User: How does this starting nanobody sit on its target, the large ribosomal subunit protein uL14 from Chlamydia trachomatis serovar D?

Target: MIQQESQLKVADNTGAKKVKCFKVLGGSRRRYATVGDVIVCSVRDVEPDSSVKKGDVVKAVIVRTRNDIHRKDGSTLRFDTNSCVIIDDKGNPKGTRIFGPIAREIRDRGFVKISSLAPEVI

Starting design: AVQLQASGGGFVQPGGSLRLSCAASGFTDSSSVMGWFRQAPGKEREFVSSIFWDGGDTNYADSVKGRFTISRDNSKNTVYLQMNSLRAEDTATYYCAKLRIYGSPNSKTYWGQGTQVTVSS

Backbone model:
Amino acid sequence: MIQQESQLKVADNTGAKKVKCFKVLGGSRRRYATVGDVIVCSVRDVEPDSSVKKGDVVKAVIVRTRNDIHRKDGSTLRFDTNSCVIIDDKGNPKGTRIFGPIAREIRDRGFVKISSLAPEVI
Amino acid sequence: AVQLQASGGGFVQPGGSLRLSCAASGFTDSSSVMGWFRQAPGKEREFVSSIFWDGGDTNYADSVKGRFTISRDNSKNTVYLQMNSLRAEDTATYYCAKLRIYGSPNSKTYWGQGTQVTVSS
Repeated sequence: MIQQESQLKVADNTGAKKVKCFKVLGGSRRRYATVGDVIVCSVRDVEPDSSVKKGDVVKAVIVRTRNDIHRKDGSTLRFDTNSCVIIDDKGNPKGTRIFGPIAREIRDRGFVKISSLAPEVI
Repeated sequence: AVQLQASGGGFVQPGGSLRLSCAASGFTDSSSVMGWFRQAPGKEREFVSSIFWDGGDTNYADSVKGRFTISRDNSKNTVYLQMNSLRAEDTATYYCAKLRIYGSPNSKTYWGQGTQVTVSS
């Protein structure tokens, strides 16, 4: 489960490499998030000369987790990383590319643009 | 308009403590994030700490975690940075800021005037 202090890899080309979860959105005092949830993060690591800087505040959607994702058909999905994609207020990706696979739940939550940019939706 | 006034800097010996204050005005948004940044001569401004105004969720740079504590007093519209166990590398001009959220329509960061912190024996 993703919570405050969780670190995530950024799976887009915004220039941010790692973020740390600052706050879980979606309700008063909400502590935990998983794929398809939106979090507020502080940028911890960036590419050289990135327009995004360490300490910047971003919104991001979780696209991969190490925690189990239980599906209605009884199957379970789990990734070996915790990863997110930086978004605007409308839920659209700020980057133009998404790296690696994302969970199908992203599409189900209405993140259609993110799903279309991902190389693989599983 | 958002206005930010930082104060509390000074000259202190290694191992000492200082408390910075940042009085803010012109915002009431509960989703605001306030932060402290610092800049030493010849270096880029770097993140120190931030606090979510609603709920008080905090964040720290690794270099200051365990030594610095950010807090806020909503009744005074003031953010504090308690700096303990100060080291020479903490010497910098410290700036408080109301941070933009990247990708937000209200995407402007507001910076306060700096306050100098000097840690030297």

Model: Every structure and outcome here is computed by a structure prediction model, not measured. Numbering runs sequentially along each chain, without an antibody scheme.

The binder lies across the target's strands. Its Val33, Ser50, Phe52, Asp57 and Asn59 gather around target Phe22, while Val33, Leu99 and Ile101 meet target Val57. Binder Tyr102 in CDR3 pairs its backbone with that valine's. Binder Asp62, Lys65 and Arg100 form salt bridges with target Arg44, Glu5 and Asp56, respectively.

User: What does Arg100→Tyr do?

Model: Predicted binding is greatly reduced. The CDR3 arginine pairs with target Asp56, whereas the tyrosine variant cannot be placed reliably. Losing the positive charge opposite that acid is a likely cause. The starting design remains the incumbent, the best so far, on which each variant is built.

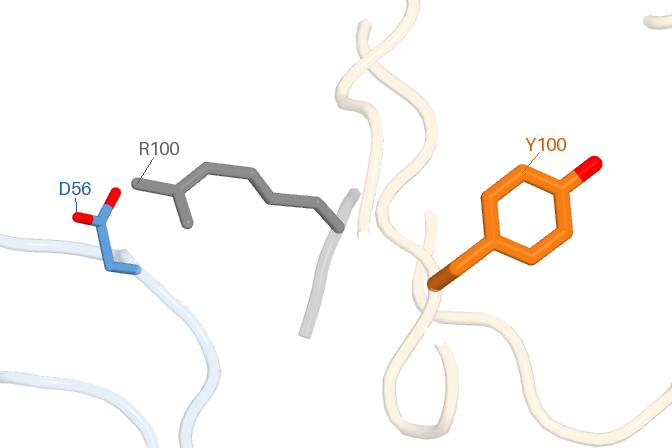
Arg100→Tyr beside target Asp56, with the old side chain gray, the new one orange and target residues blue. Only one of the repeated predictions is pictured each time, with dashes for its possible hydrogen bonds; a bond that most other predictions lack is treated as absent in the text.

User: What about Asn59→Tyr?

Model: It is predicted to be very damaging. This CDR2 asparagine touches target Phe22 and hydrogen-bonds to target Ser42. With tyrosine, no dependable binding arrangement emerges, perhaps because the ring is too large for a site suited to a compact polar group.

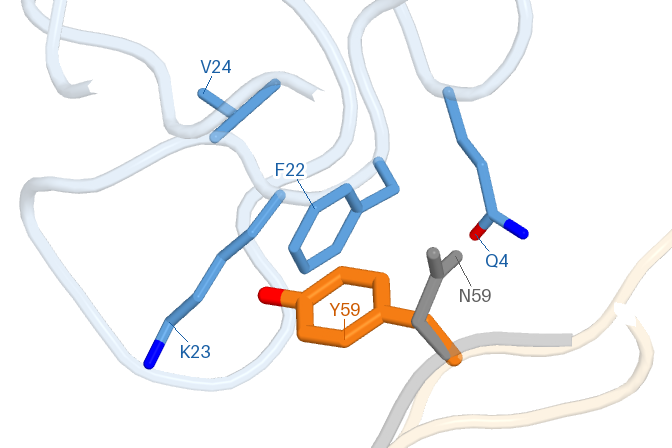
Asn59→Tyr, binders superimposed, with target Gln4, Phe22, Lys23 and Val24.

User: And Leu99→Ile?

Model: Computed binding goes up, making this the incumbent. Leucine at this CDR3 position rests against target Val57, and isoleucine also reaches target Asp56. Next door, binder Arg100 gains hydrogen bonds to the backbones of target Ser51 and Val57. Branching nearer the backbone may favor an extended shape that lines the loop up with the target strand.

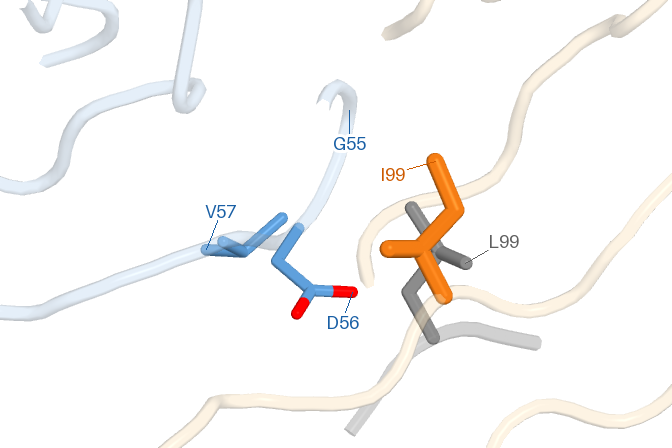
Leu99→Ile with target Gly55, Asp56 and Val57.

User: How does Met34→Leu fare?

Model: Predicted binding is essentially unchanged. Neither side chain at this CDR1 position keeps in contact with the target. Binder Asn59 and Tyr60 gain hydrogen bonds to target Lys20 and Arg44, respectively, without evident benefit, so the incumbent keeps methionine.

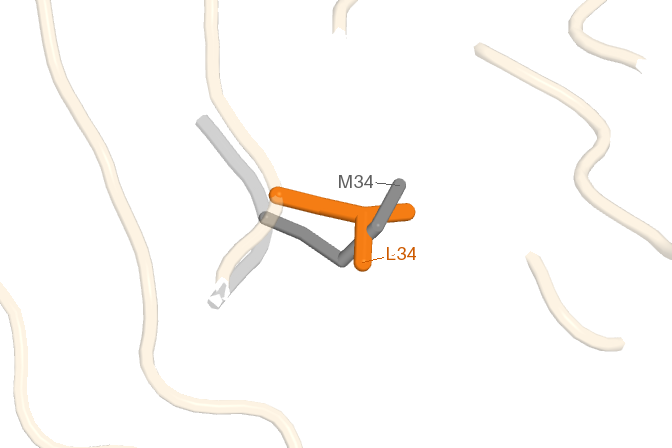
Met34→Leu, with no target residue close enough to draw.

User: What happens with Pro105→Glu?

Model: It is predicted to be harmless, but is not adopted. Both residues only graze target Asp89 from CDR3, which may be why the added negative charge matters little. Hydrogen bonds to target Lys20 and Arg44 appear again, while binder Ile99 loses touch with target Val57.

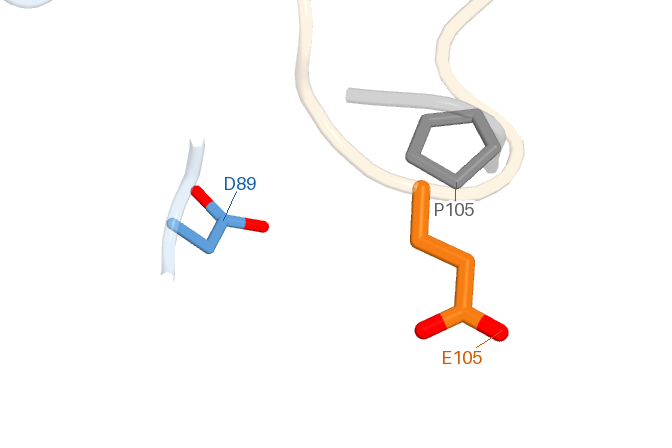
Pro105→Glu with target Asp89.

User: And Ile99→Gln?

Model: The substitution is predicted to be tolerated, with no gain, so isoleucine stays. Glutamine keeps the contact with target Val57 and trades that with Asp56 for a hydrogen bond to the backbone of target Gly55. Binder Arg100 loses its backbone pairing, while binder Phe52 and Ile101 gain nonpolar contacts. These changes may roughly cancel.

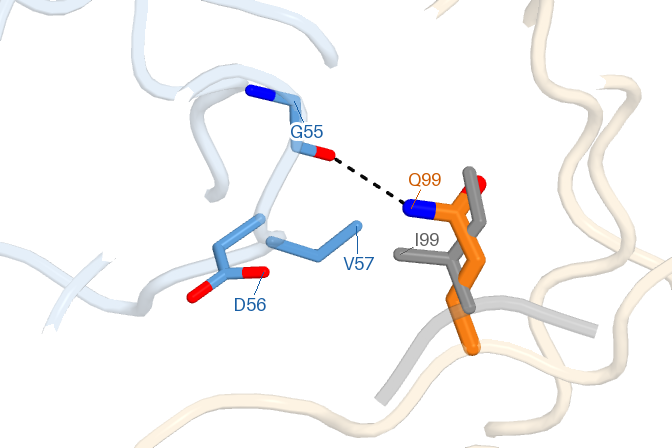
Ile99→Gln with target Gly55, Asp56 and Val57.

User: What does Ile51→Asp do?

Model: This variant is expected to be a far weaker binder. The CDR2 isoleucine hardly reaches target Phe22, yet aspartate leaves the binder without a reliable placement. Target contacts do not explain this. The position usually faces a nanobody's core, where a charge could unsettle the fold.

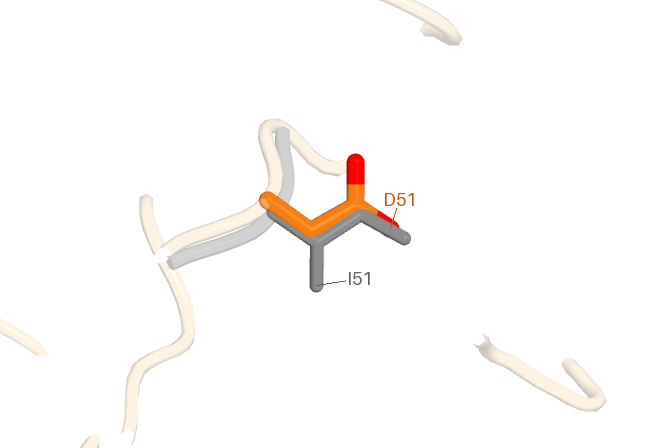
Ile51→Asp, binders superimposed, with no target residue close enough to draw.

User: What about Tyr102→Phe?

Model: Computed binding holds level, and tyrosine stays. In the incumbent it hydrogen-bonds to target Ser51 and lies against target Val52, Val58 and Lys94. Phenylalanine loses that bond, keeps the other contacts and the backbone pairing, and adds target Thr14 and Ile86. The ring seems to matter more than the hydroxyl.

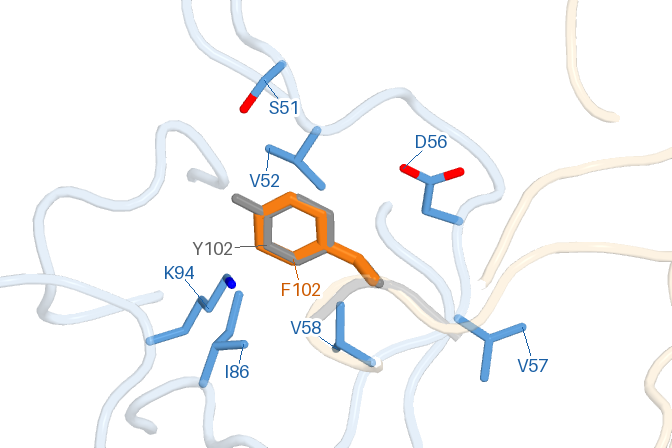
Tyr102→Phe with target Ser51, Val52, Val57, Val58, Ile86 and Lys94.

User: How does Ile99→Val compare?

Model: Predicted binding is reduced. The shorter valine keeps target Asp56 but loses Val57, and binder Asp62 loses its salt bridge to target Arg44. Isoleucine and glutamine both engage target Val57 plus a nearby residue, which may explain their edge over leucine and valine. That reading is tentative, since Pro105→Glu loses the same Val57 contact at no cost.

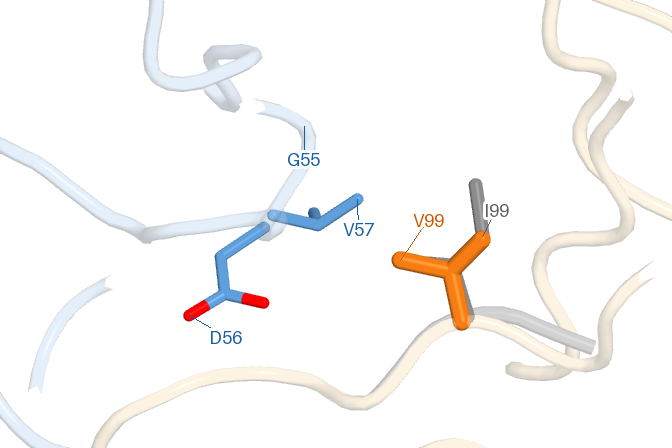
Ile99→Val with target Gly55, Asp56 and Val57.

User: And Val33→Ile?

Model: It is predicted to be severely harmful. This CDR1 valine touches both Phe22 and Val57 of the target, and with isoleucine the binder's position becomes uncertain. The space between those residues may be too tight for even an extra carbon.

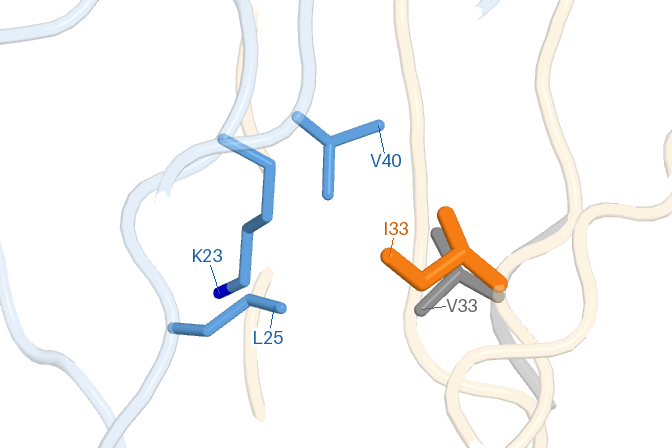
Val33→Ile, binders superimposed, with target Lys23, Leu25 and Val40.

User: What happens with Phe52→Leu?

Model: Computed binding goes down sharply. The CDR2 phenylalanine leans on target Phe22 and Lys23, while the leucine variant finds no convincing fit. Leucine is also hydrophobic, so the ring's broad, flat shape probably matters here.

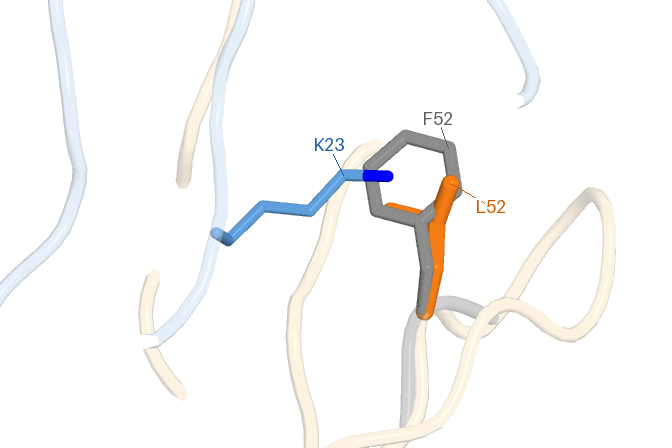
Phe52→Leu, binders superimposed, with target Lys23.

User: What about Val33→Leu?

Model: A much weaker binder is expected. Leucine touches target Lys23 instead of Phe22 and Val57, and the whole binder sits differently. Together with the isoleucine result, this suggests that extra bulk fits poorly here, wherever the side chain branches.

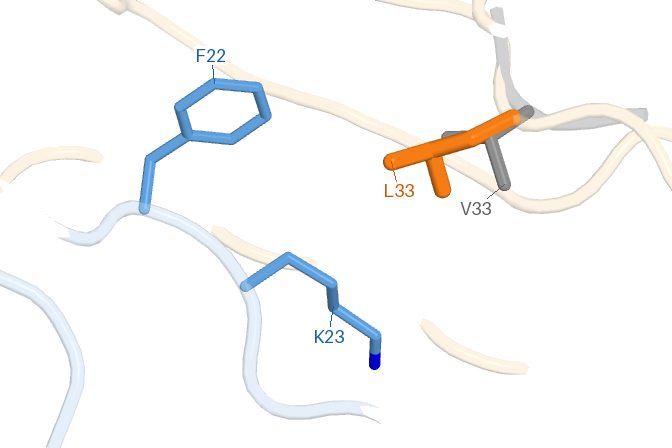
Val33→Leu, binders superimposed, with target Phe22 and Lys23.

User: How does Ser107→Asp fare?

Model: It is predicted to be advantageous, and joins Ile99 in the incumbent. Neither residue at this CDR3 position has a lasting target contact, and binder Ser104 loses its hydrogen bond to target Asp89. The contacts do not explain the gain, though an effect on loop shape or overall charge is possible.

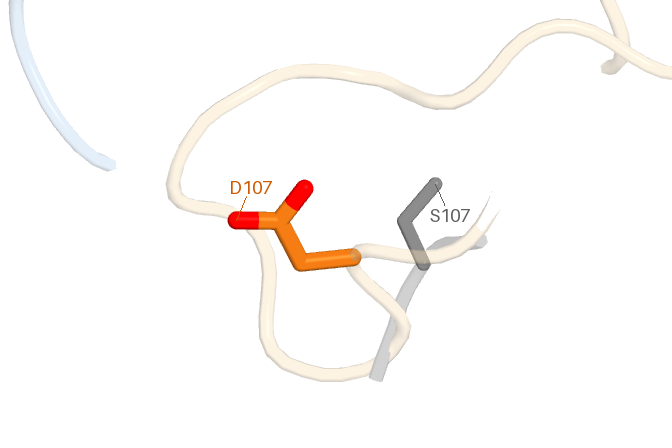
Ser107→Asp, with no target residue close enough to draw.

User: What does Met34→Leu do on this incumbent?

Model: Predicted binding is improved, and the substitution is carried forward. Again neither residue engages the target, so contacts offer no explanation. This position normally points into the nanobody's core and might adjust the neighboring Val33. Its neutral result before Ser107→Asp suggests that its effect depends on the surrounding sequence.

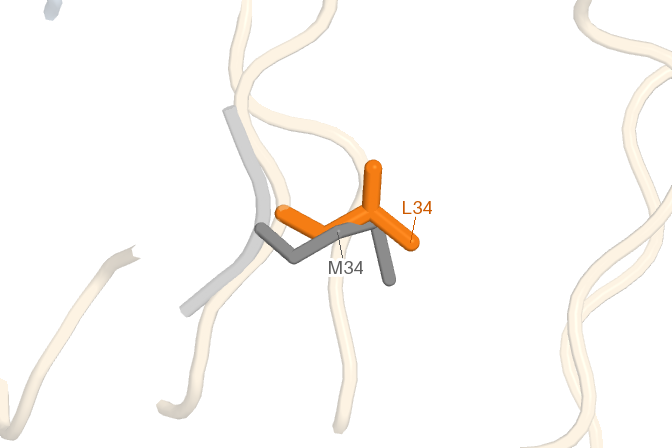
Met34→Leu, with no target residue within drawing range.

User: And Asp57→Trp?

Model: The change is predicted to be damaging. The binder's CDR2 aspartate touches target Phe22 and forms a salt bridge with target Lys23. Tryptophan touches both and adds target Gln4, but has no charge, and binder Val33 and Ser50 come away from target Phe22. Since binder Asp54 takes over the salt bridge, the disturbed packing may be the larger cost.

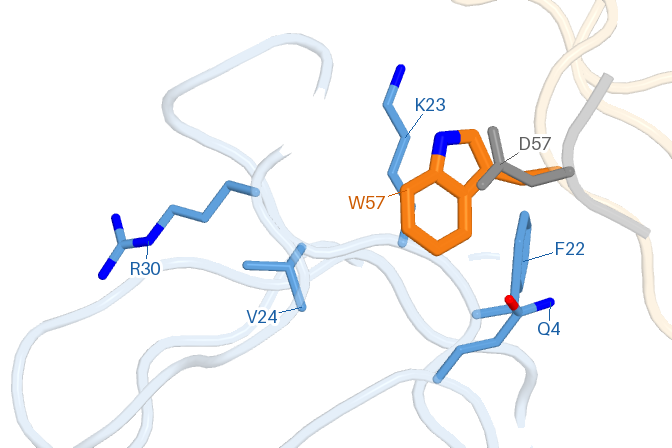
Asp57→Trp with target Gln4, Phe22, Lys23, Val24 and Arg30.

User: What about Gly103→Arg?

Model: Predicted binding is drastically reduced. The CDR3 glycine just brushes target Asp88 and Lys94, and arginine yields no trustworthy arrangement of the complex. The loop may need glycine's flexibility, or lack room for a long, positive side chain near that lysine.

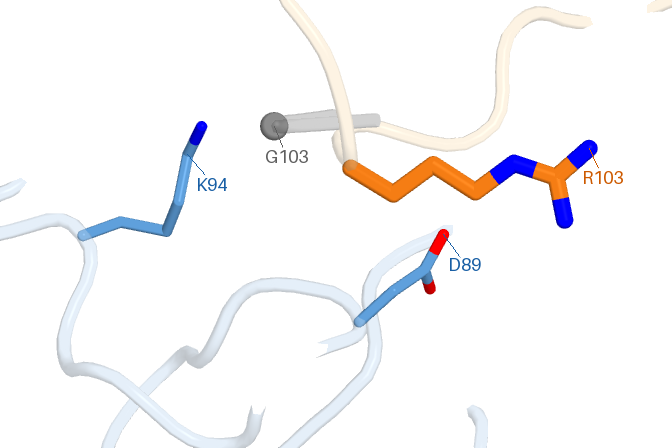
Gly103→Arg with target Asp89 and Lys94.

User: What happens with Ser50→Tyr?

Model: Computed binding goes down steeply. The CDR2 serine sits against target Phe22. Tyrosine also reaches target Ser42, Gly55 and Val57, and hydrogen-bonds to that glycine's backbone. However, binder Ile99 and Arg100 lose packing against target Asp56, and Arg100 loses its bond to target Ser51. The ring appears to win its contacts by crowding out CDR3.

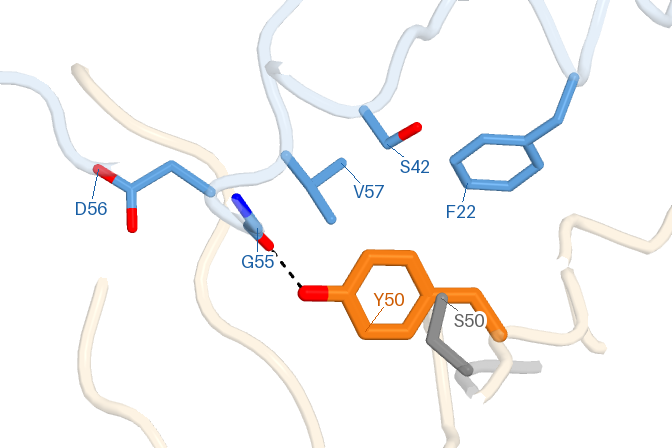
Ser50→Tyr with target Phe22, Ser42, Gly55, Asp56 and Val57.

User: What does Phe52→Leu do on this incumbent?

Model: It is again predicted to be highly harmful. The phenylalanine now rests on target Lys23 and Val40, and leucine once more leaves the binder's placement unresolved. A similar result in both backgrounds strengthens the case for a ring here.

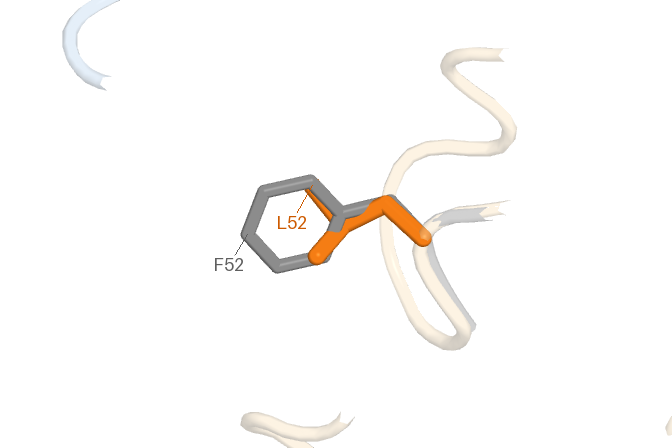
Phe52→Leu, binders superimposed, with no target residue close enough to draw.

User: And Tyr102→Arg?

Model: This is expected to be a much weaker binder. Arginine keeps the backbone pairing with target Val57 and the contact with Val58, and adds a salt bridge to target Asp56. It gives up tyrosine's contacts with target Val52, Ile86 and Lys94. Since phenylalanine is tolerated, this largely nonpolar patch seems to favor a ring over an extra charge pair.

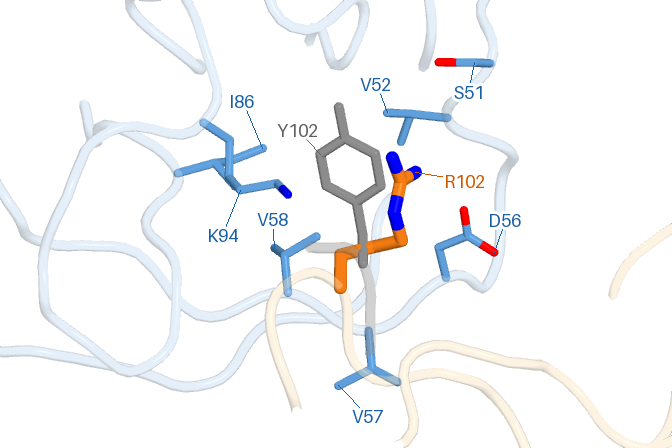
Tyr102→Arg with target Val52, Asp56, Val57, Val58, Ile86 and Lys94.

User: Which design comes out best overall?

Model: The one carrying Met34→Leu + Leu99→Ile + Ser107→Asp. It is expected to be a far stronger binder than the starting design, although confidence in its predicted interface is only moderate.

Final design: AVQLQASGGGFVQPGGSLRLSCAASGFTDSSSVLGWFRQAPGKEREFVSSIFWDGGDTNYADSVKGRFTISRDNSKNTVYLQMNSLRAEDTATYYCAKIRIYGSPNDKTYWGQGTQVTVSS

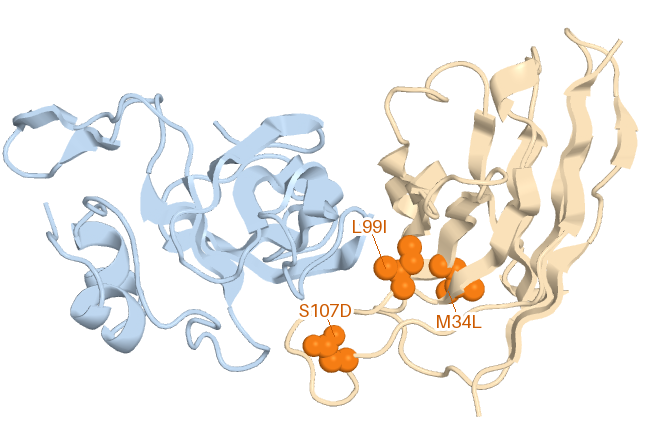
The whole final complex, with the target pale blue, the binder pale orange and the side chains of Met34→Leu + Leu99→Ile + Ser107→Asp as orange spheres.

User: What does this target want from a binder?

Model: The predictions favor a close fit around target Phe22 and Lys23. On the binder, that means a small valine at 33, serine at 50, an aromatic ring at 52, aspartate at 57 and a compact hydrogen-bonding asparagine at 59.

Along target Gly55 to Val58, they favor backbone pairing with CDR3. Binder position 99 suits isoleucine or glutamine, 100 suits arginine opposite target Asp56, 102 suits tyrosine or phenylalanine, and 103 suits glycine. Away from direct contact, binder Asp107 is predicted to be helpful, as is Leu34 once Asp107 is present.

The predictions argue against extra bulk at binder positions 33, 50, 57, 59 and 103, aspartate at 51, valine at 99, and removing the charge at 100 or the rings at 52 and 102. They favor preserving the fit around target Phe22 and Val57 over adding contacts that disturb it.